Antibody variants against the CBM6 domain of xylanase A

The starting design was an antibody Fv set against the carbohydrate-binding CBM6 domain of Thermoclostridium stercorarium endo-1,4-beta-xylanase A. All structures and binding effects here, however plausible, were computed rather than measured.

Target: SNIQAEDYDSSYGPNLQIFSLPGGGSAIGYIENGYSTTYKNIDFGDGATSVTARVATQNATTIQVRLGSPSGTLLGTIYVGSTGSFDTYRDVSATISNTAGVKDIVLVFSGPVNVDWFVFS

Starting design: VH: EVQLVQSGAEVKKPGESLKISCKGSGYTFTHYLIGWVRQMPGKGLEWMGDIAPGDSQTTYSEKFKVQVTISADKSISTAYLQWSSLKASDTAMYYCARTLPGPRKYNPRALAYWGQGTLVTVSS VL: DIVMTQTPLSLSVTPGQPASISCRSSQSLLIKKDNNYLHWYLQKPGQSPQLLIYKASNRASGVPDRFSGSGSGTDFTLKISRVEAEDVGVYYCSQTFTRTSTFGQGTKVEIK

Predicted complex (target, then binder):
Amino acid sequence: SNIQAEDYDSSYGPNLQIFSLPGGGSAIGYIENGYSTTYKNIDFGDGATSVTARVATQNATTIQVRLGSPSGTLLGTIYVGSTGSFDTYRDVSATISNTAGVKDIVLVFSGPVNVDWFVFS
Amino acid sequence: EVQLVQSGAEVKKPGESLKISCKGSGYTFTHYLIGWVRQMPGKGLEWMGDIAPGDSQTTYSEKFKVQVTISADKSISTAYLQWSSLKASDTAMYYCARTLPGPRKYNPRALAYWGQGTLVTVSS
Amino acid sequence: DIVMTQTPLSLSVTPGQPASISCRSSQSLLIKKDNNYLHWYLQKPGQSPQLLIYKASNRASGVPDRFSGSGSGTDFTLKISRVEAEDVGVYYCSQTFTRTSTFGQGTKVEIK
């Protein structure tokens, strides 16, 4: 099921904010290069090879998906093109290394992007 | 101590441009949002928008997003509010304010530190 | 946009008596179980606004304990247990529930 971006267990980002979306749900934003969010005990079951995130951004950016810590093994990189604004959300997918079982996952950001949720499949 | 010092009062004519400033000190400028709030004479407070100074991400009230530009120069810890063409209806007090340092999660974004205000008078 | 409605818009209070101001939002301001993104400000005559209460019930630093906030979801209340002369001014609620913030119309509190 979808992992809500605001349901992180820990984070780095002096100005990281949680806010609600007009249509319902919440997002994280005010993200800068080097910010990260950590999600503990994510169950990949028998394995996942893909990640999809619902995102909004003015300019192209990346989100790294890492194992365990912000400097952990890189599973994959979500390349996020401009969605036209920080209020225009679109789903973006990327391939990740096959990952199974229960893992801690870290999103590491290279610049501004708002994230509603993400999911592994 | 946290301080926000705004530029001085302005008397302008309709059609003129204007850029007013808000200089922050006593804290790490890029770690907090700076918001701008308008108060027309005798009226209440209106949130205009804010900026994250680290990378200049801005959010505007729908009412103001085509009326003003919010910007920042992090090298001098200063946020700006500017008009390309002032109208008489822009006559107001303009405050800048910095967000509260809150809990690491669920930060309130409440405006805890306020500048002294900049009075802008636009008359022919 | 989230509309914030304050009642009353004006309030005259005998010194030492309690005062109560209501703020209603056009939608819930609650994120998860107890994070209500509703804040209260006071603007004393001739001064910049000052934060009194954040997230519905938390007093800002330096705010006297005669000020308290309560409520959740769409209905919020600011109470002053004993109004003092220094409490006169206009009280505003505001929300930061979404990326865009809005203020209520203000409640003018004066001493009679």

Numbering is sequential along each chain, not by an antibody scheme. Residues marked heavy or light are the binder's, and all others are the target's.

Heavy CDR-H1 lay against Pro14 and Asn15, CDR-H2 covered Tyr30, Glu32 and Pro112, and CDR-H3 reached Tyr8, Gln17 and Ile18. The light chain met Phe19 and Ser20 and formed salt bridges with Glu6, Asp7 and Asp87. This design was the first reference, and mutations were carried forward only when a variant replaced it.

Round 1 put arginine in place of heavy His31, lysine in place of heavy Gly102 and tyrosine in place of light Phe97. The histidine had touched Pro14, the phenylalanine Ser20, and the glycine nothing steadily. The set amounted to a predicted downgrade in binding. The arginine stayed on Pro14, the lysine reached Pro14 and Leu16, and the tyrosine added a hydrogen bond to Ser20. These contacts did not explain the decline.

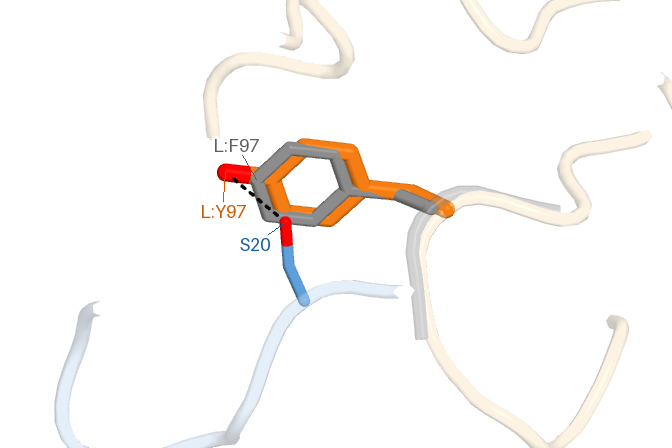
Tyrosine in place of light Phe97 beside Ser20, with the old side chain gray, the new one orange and the target blue. Dashes in these pictures mark polar contacts in a single prediction; a bond that most other predictions lack is treated as absent in the text.

Round 2 tried phenylalanine in place of heavy Tyr32, which grazed Asn15, and leucine in place of light Arg99, which lay against Phe19, Tyr30 and Phe86 and paired with Asp87. Relative to the reference, the variant was expected to bind about the same. Leucine kept only Phe19 and Tyr30, suggesting that the salt bridge was dispensable.

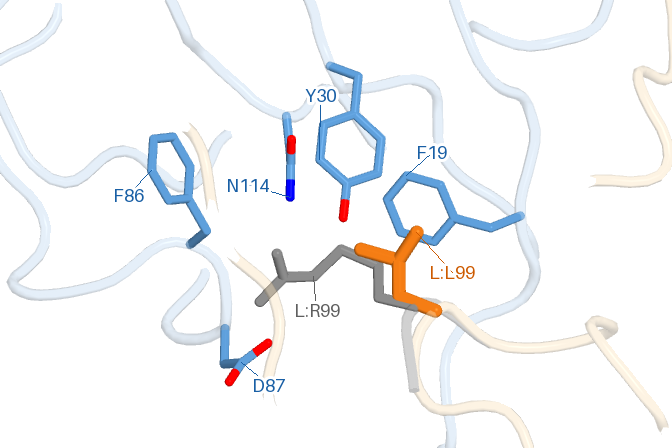
Leucine in place of light Arg99, with Phe19, Tyr30, Phe86 and Asp87.

Round 3 combined tryptophan in place of heavy His31 on Pro14, methionine in place of heavy Asp55 on Glu32 and Pro112, and phenylalanine in place of heavy Thr59, which hydrogen-bonded to Tyr30. In modelled binding, the result was inferior to the reference. Tryptophan and methionine kept the old partners, while phenylalanine traded the Tyr30 bond for contact with Asp87. That trade may have hurt, though it was not tested alone.

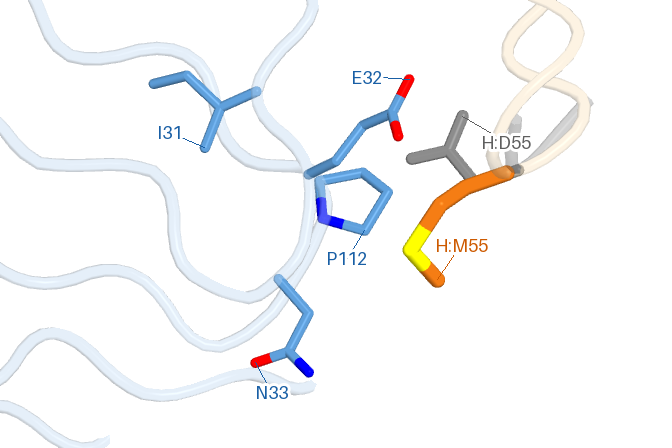
Methionine in place of heavy Asp55, near Glu32 and Pro112.

Round 4 put asparagine in place of heavy His31 on Pro14, and leucine in place of both heavy Gly102, which lacked a steady partner, and light Arg99, by the aromatic patch and Asp87. Bearing these mutations, the binder had roughly unchanged predicted affinity. Asparagine held Pro14, heavy Leu102 found no lasting contact, and light Leu99 again covered Phe19 and Tyr30.

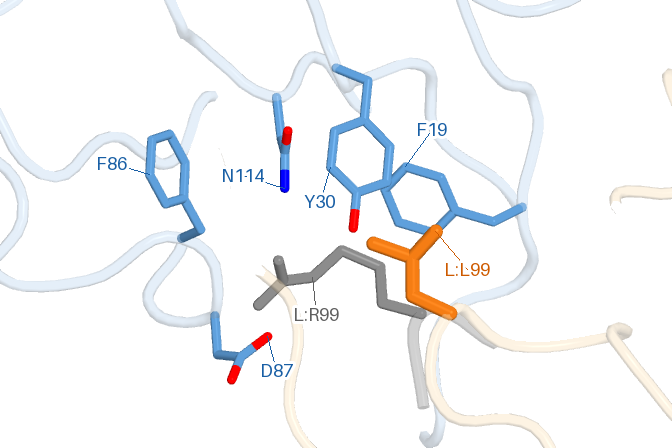
Leucine in place of light Arg99, among Phe19, Tyr30, Phe86 and Asp87.

Round 5 tested leucine in place of heavy Arg109, a CDR-H3 residue resting on Gln17. Introducing it was predicted to lower binding sharply. The complex could no longer be modelled reliably, so the cause was uncertain, but a short nonpolar side chain may be a poor substitute for arginine beside a polar amide.

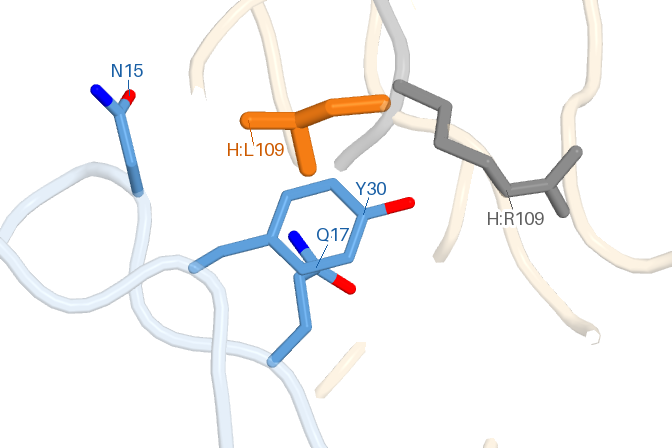
Leucine in place of heavy Arg109 near Asn15, Gln17 and Tyr30, with the old binder overlaid on the new pose.

Round 6 placed lysine in place of heavy Gly54, which brushed Glu32, and methionine in place of heavy Lys105, which lay along Tyr8 and Ile18 and hydrogen-bonded to the Glu6 and Tyr8 backbone. The computed consequence was greatly weakened binding. No dependable arrangement emerged. Methionine cannot donate lysine's hydrogen bonds, and the glycine site may lack room, so either mutation could have been responsible.

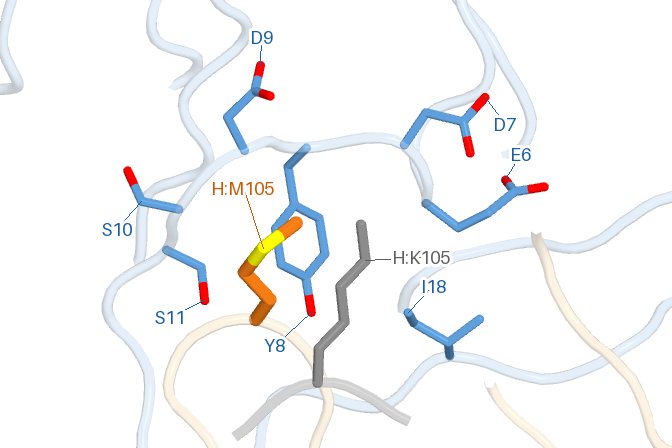
Methionine in place of heavy Lys105, with Glu6, Tyr8 and Ile18.

Round 7 brought asparagine in place of heavy Gly54 near Glu32, tryptophan in place of heavy Gln57, and histidine in place of light Thr98, which skimmed Phe19 and Ser20. The glutamine had touched Tyr30, Phe86 and Pro112 and bonded to the Ile31 backbone. This was a large predicted downgrade. The binder's placement became uncertain, perhaps through crowding around CDR-H2.

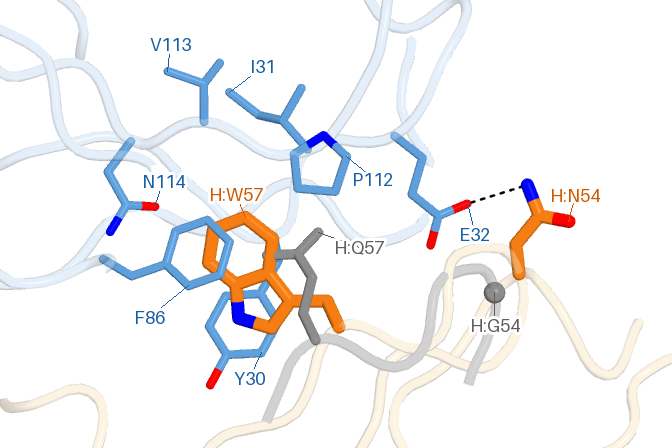
Tryptophan in place of heavy Gln57 and asparagine in place of heavy Gly54, near Tyr30, Glu32, Phe86 and Pro112.

Round 8 tried isoleucine in place of light Thr98, at the fringe of Phe19 and Ser20. Relative to the reference, it was expected to bind worse. Isoleucine settled against Ser20, and CDR-H1 gained backbone bonds to Asn15. These gains left the decline unexplained, although the loop may prefer a small polar residue here.

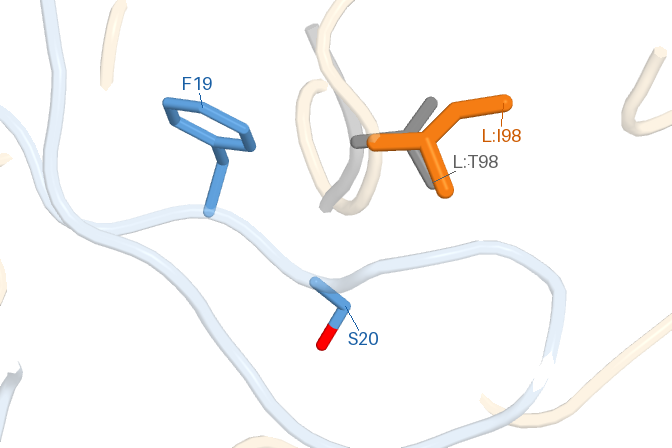
Isoleucine in place of light Thr98, beside Phe19 and Ser20.

Round 9 put valine in place of light Phe97, which leaned on Ser20 and shared a backbone hydrogen bond with it. In predicted binding, this made the binder superior, and it became the reference. The backbone bond survived without the ring. Light Thr98 now met Ser20, light Ile31 met Ile18 and heavy Ala52 met Tyr30, while CDR-H2 lost some contact with Phe86 and Pro112. The smaller side chain may have let the binder seat more comfortably.

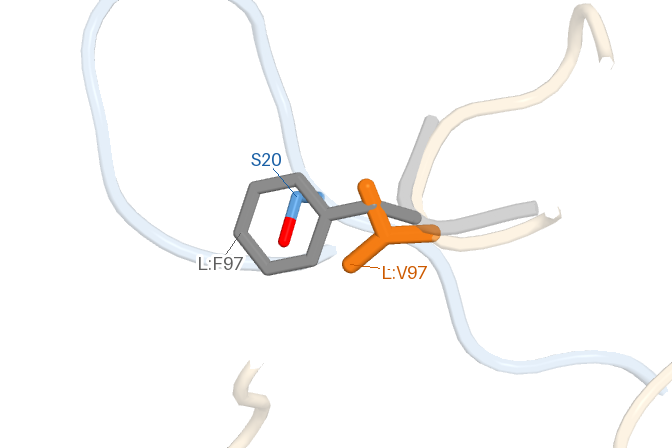
Valine in place of light Phe97, beside Ser20.

Round 10 tested lysine in place of heavy Ala52, which sat against Tyr30. Bearing it, the binder was predicted to bind far less strongly. Lysine touched Asn15 and Tyr30 and formed a salt bridge with Glu32, but heavy Asp50 lost its hydrogen bond to Tyr30. Fitting a long charged side chain here probably cost more than the bridge returned.

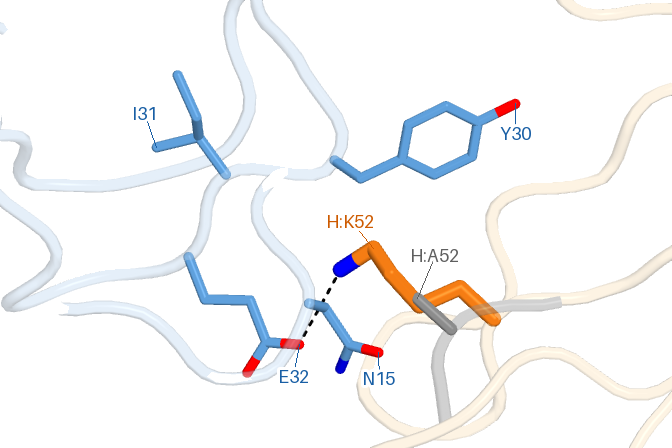
Lysine in place of heavy Ala52, with Asn15, Tyr30 and Glu32.

Round 11 paired histidine in place of heavy Tyr32, at the edge of Asn15, with glycine in place of heavy Ala52 on Tyr30. Introducing them left computed binding essentially intact. Both made only glancing contact, so heavy position 52 seemed to tolerate shrinking better than growth.

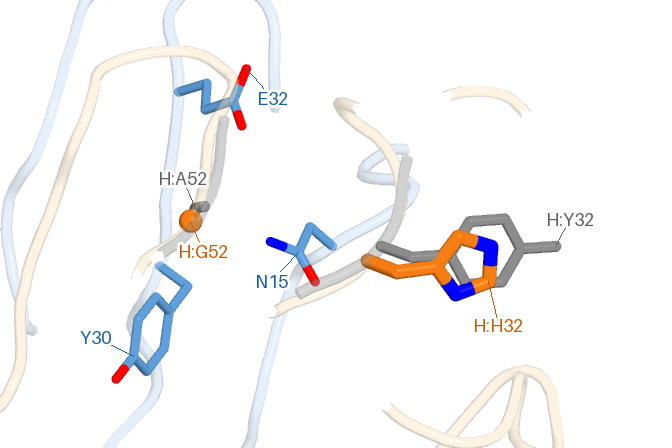
Glycine in place of heavy Ala52 and histidine in place of heavy Tyr32, near Asn15 and Tyr30.

Round 12 put asparagine in place of heavy His31 on Pro14 and phenylalanine in place of heavy Tyr32, which scarcely reached Asn15. The predicted consequence was slightly strengthened binding, and both entered the reference. Asparagine kept Pro14, and the phenylalanine's backbone bonded to Asn15. A subtle shift of the loop may have helped, though neither mutation could be credited alone.

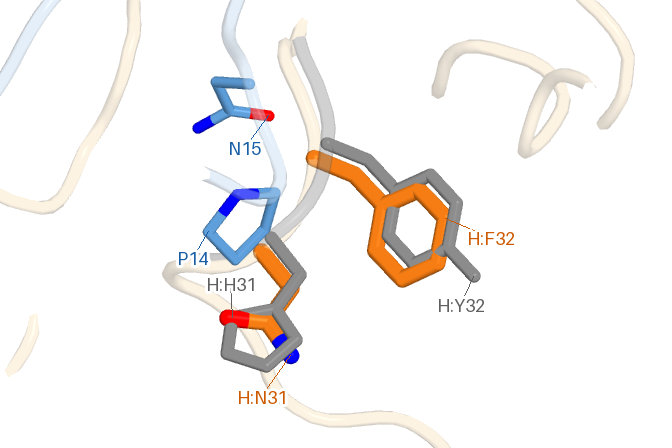
Asparagine in place of heavy His31 and phenylalanine in place of heavy Tyr32, with Pro14 and Asn15.

Round 13 combined alanine in place of heavy Asp55, close to the likewise negative Glu32, lysine in place of the unengaged heavy Gly102, and leucine in place of light Arg99, then on Phe19, Phe86 and Asp87. The set was a predicted upgrade and became the reference. Alanine touched Glu32 and Pro112, lysine lay on Pro14 and Leu16, and leucine covered Phe19 and Tyr30. Relief of charge repulsion was a plausible but unisolated cause. Round 3 had also removed the aspartate, but its other mutations may have masked any benefit.

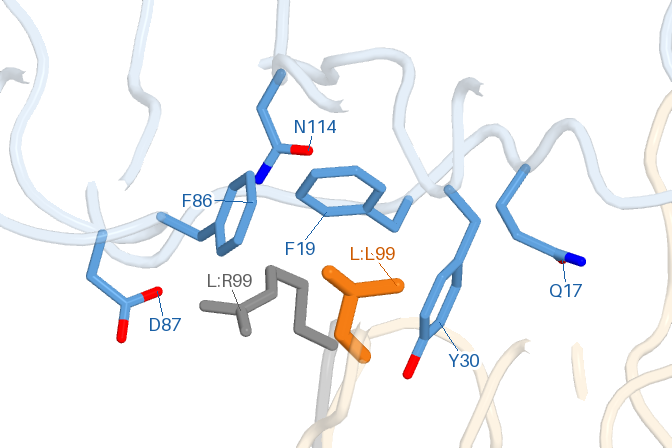
Leucine in place of light Arg99, with Gln17, Phe19, Tyr30, Phe86 and Asp87.

Round 14 tried valine in place of heavy Pro103, which had no stable contact, and serine in place of heavy Asn107 on Gln17. Relative to the reference, the pair was expected to bind slightly worse. Valine stayed unengaged and serine hydrogen-bonded to Gln17, but CDR-H1 lost backbone bonds to Asn15, possibly reflecting a small shift in seating.

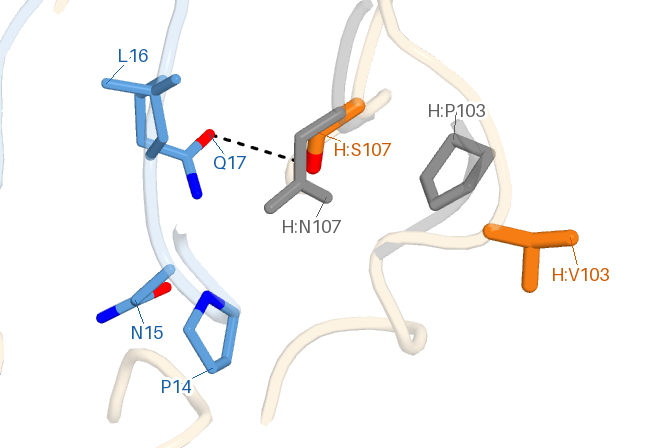
Serine in place of heavy Asn107 and valine in place of heavy Pro103, along Pro14 to Gln17.

Round 15 put tyrosine in place of heavy Lys102, on Pro14 and Leu16, and isoleucine in place of light Leu99, on Phe19 and Tyr30. In modelled binding, the variant was on par with the reference. Isoleucine kept both rings while tyrosine made no steady contact, suggesting that the lysine's packing mattered little.

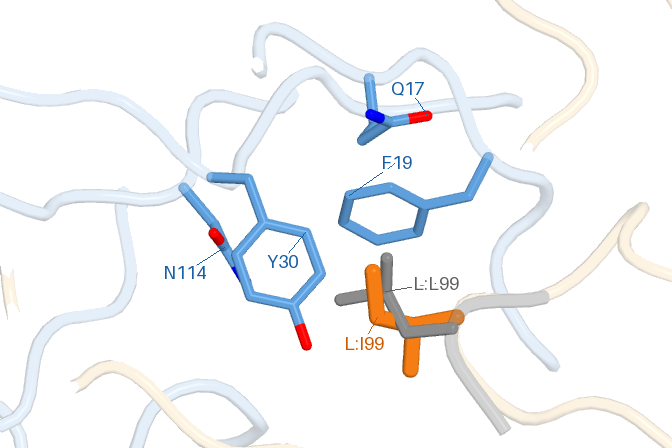
Isoleucine in place of light Leu99, by Phe19 and Tyr30.

Round 16 brought alanine in place of heavy Asn31 on Pro14, phenylalanine in place of heavy Lys102 on Pro14 and Leu16, and tryptophan in place of light Thr98, just touching Phe19 and Ser20. With these, the binder was predicted to bind less strongly. Alanine kept Pro14, phenylalanine disengaged, and tryptophan reached Ser20 and Pro22. Bulk at light position 98 was a reasonable suspect, given round 8.

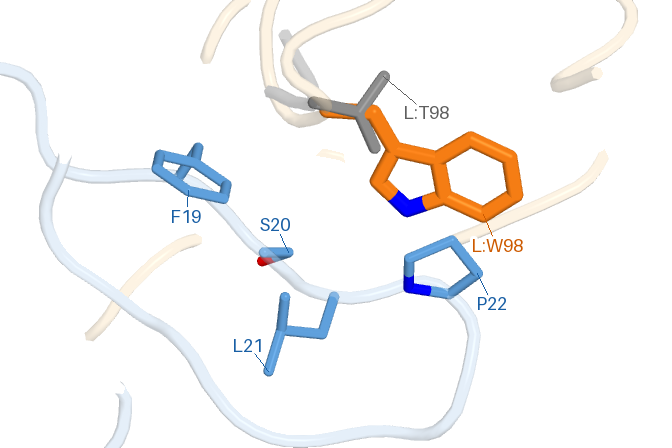
Tryptophan in place of light Thr98, along Phe19 to Pro22.

Round 17 tested tyrosine in place of heavy Ala55 on Glu32 and Pro112, asparagine in place of heavy Arg104, which bonded to the Asp9 backbone, and arginine in place of light Leu99 on Phe19 and Tyr30. Introducing them left predicted binding about level. Tyrosine added contact with Asn33, asparagine let go of Asp9, and arginine restored the Asp87 bridge. Heavy position 55 apparently had room for a large uncharged residue, although opposing effects could have cancelled.

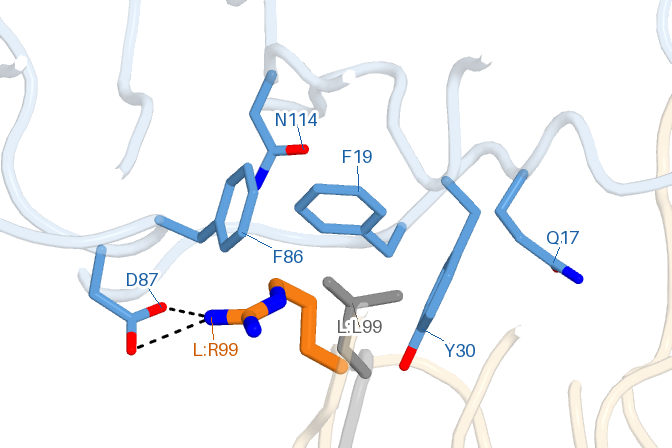
Arginine in place of light Leu99, with Phe19, Tyr30, Phe86 and Asp87.

Round 18 put methionine in place of heavy Phe32, whose backbone bonded to Asn15. The computed consequence was preserved binding. The bond persisted, as might be expected of a main-chain interaction.

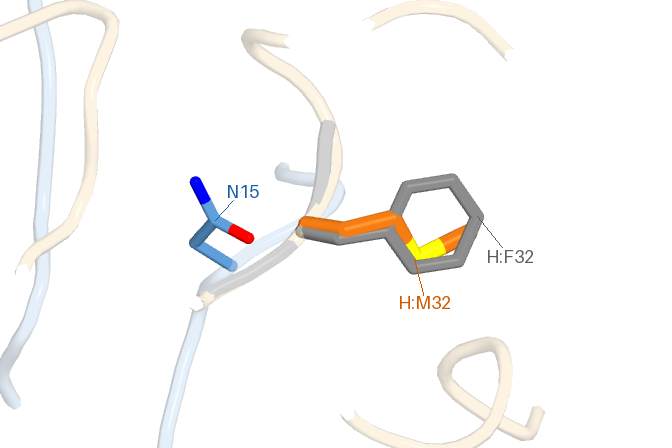
Methionine in place of heavy Phe32, beside Asn15.

The best design was the reference from round 13, predicted to bind far better than the start and with a confidently modelled interface. It carried heavy Asn31, Phe32, Ala55 and Lys102, and light Val97 and Leu99.

Final design: VH: EVQLVQSGAEVKKPGESLKISCKGSGYTFTNFLIGWVRQMPGKGLEWMGDIAPGASQTTYSEKFKVQVTISADKSISTAYLQWSSLKASDTAMYYCARTLPKPRKYNPRALAYWGQGTLVTVSS VL: DIVMTQTPLSLSVTPGQPASISCRSSQSLLIKKDNNYLHWYLQKPGQSPQLLIYKASNRASGVPDRFSGSGSGTDFTLKISRVEAEDVGVYYCSQTVTLTSTFGQGTKVEIK

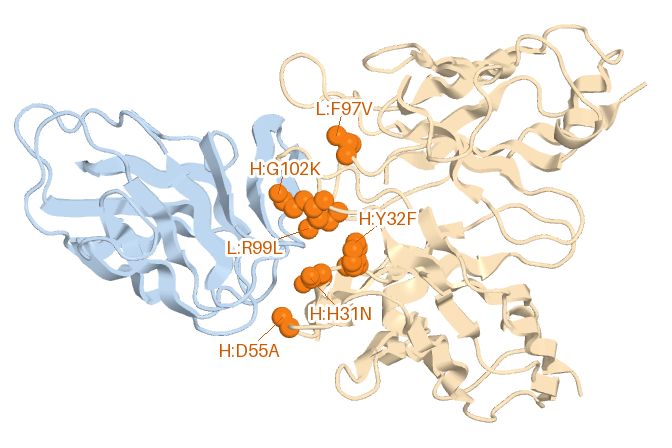
The whole final complex, with the target pale blue, the binder pale orange and side chains that differ from the start as orange spheres.

Overall, the predictions favored a close fit around Tyr30: a small residue at heavy 52, hydrogen bonds from heavy Asp50 and Thr59, and packing from heavy Gln57. Beside Glu32, they leaned toward an uncharged residue at heavy 55. They favored keeping heavy Arg109 against Gln17 and, on the weaker evidence of combined mutations, heavy Gly54 and the backbone bonds from heavy Lys105 to Glu6 and Tyr8. At Ser20 they preferred valine to an aromatic ring at light 97, with threonine at light 98. Light 99 could cover Phe19 with leucine, isoleucine or arginine, and heavy 32, bonding to Asn15 through its backbone, was similarly tolerant. The changes to avoid were lysine at heavy 52, leucine at heavy 109 and larger residues at light 98, even where a model showed them making new contacts.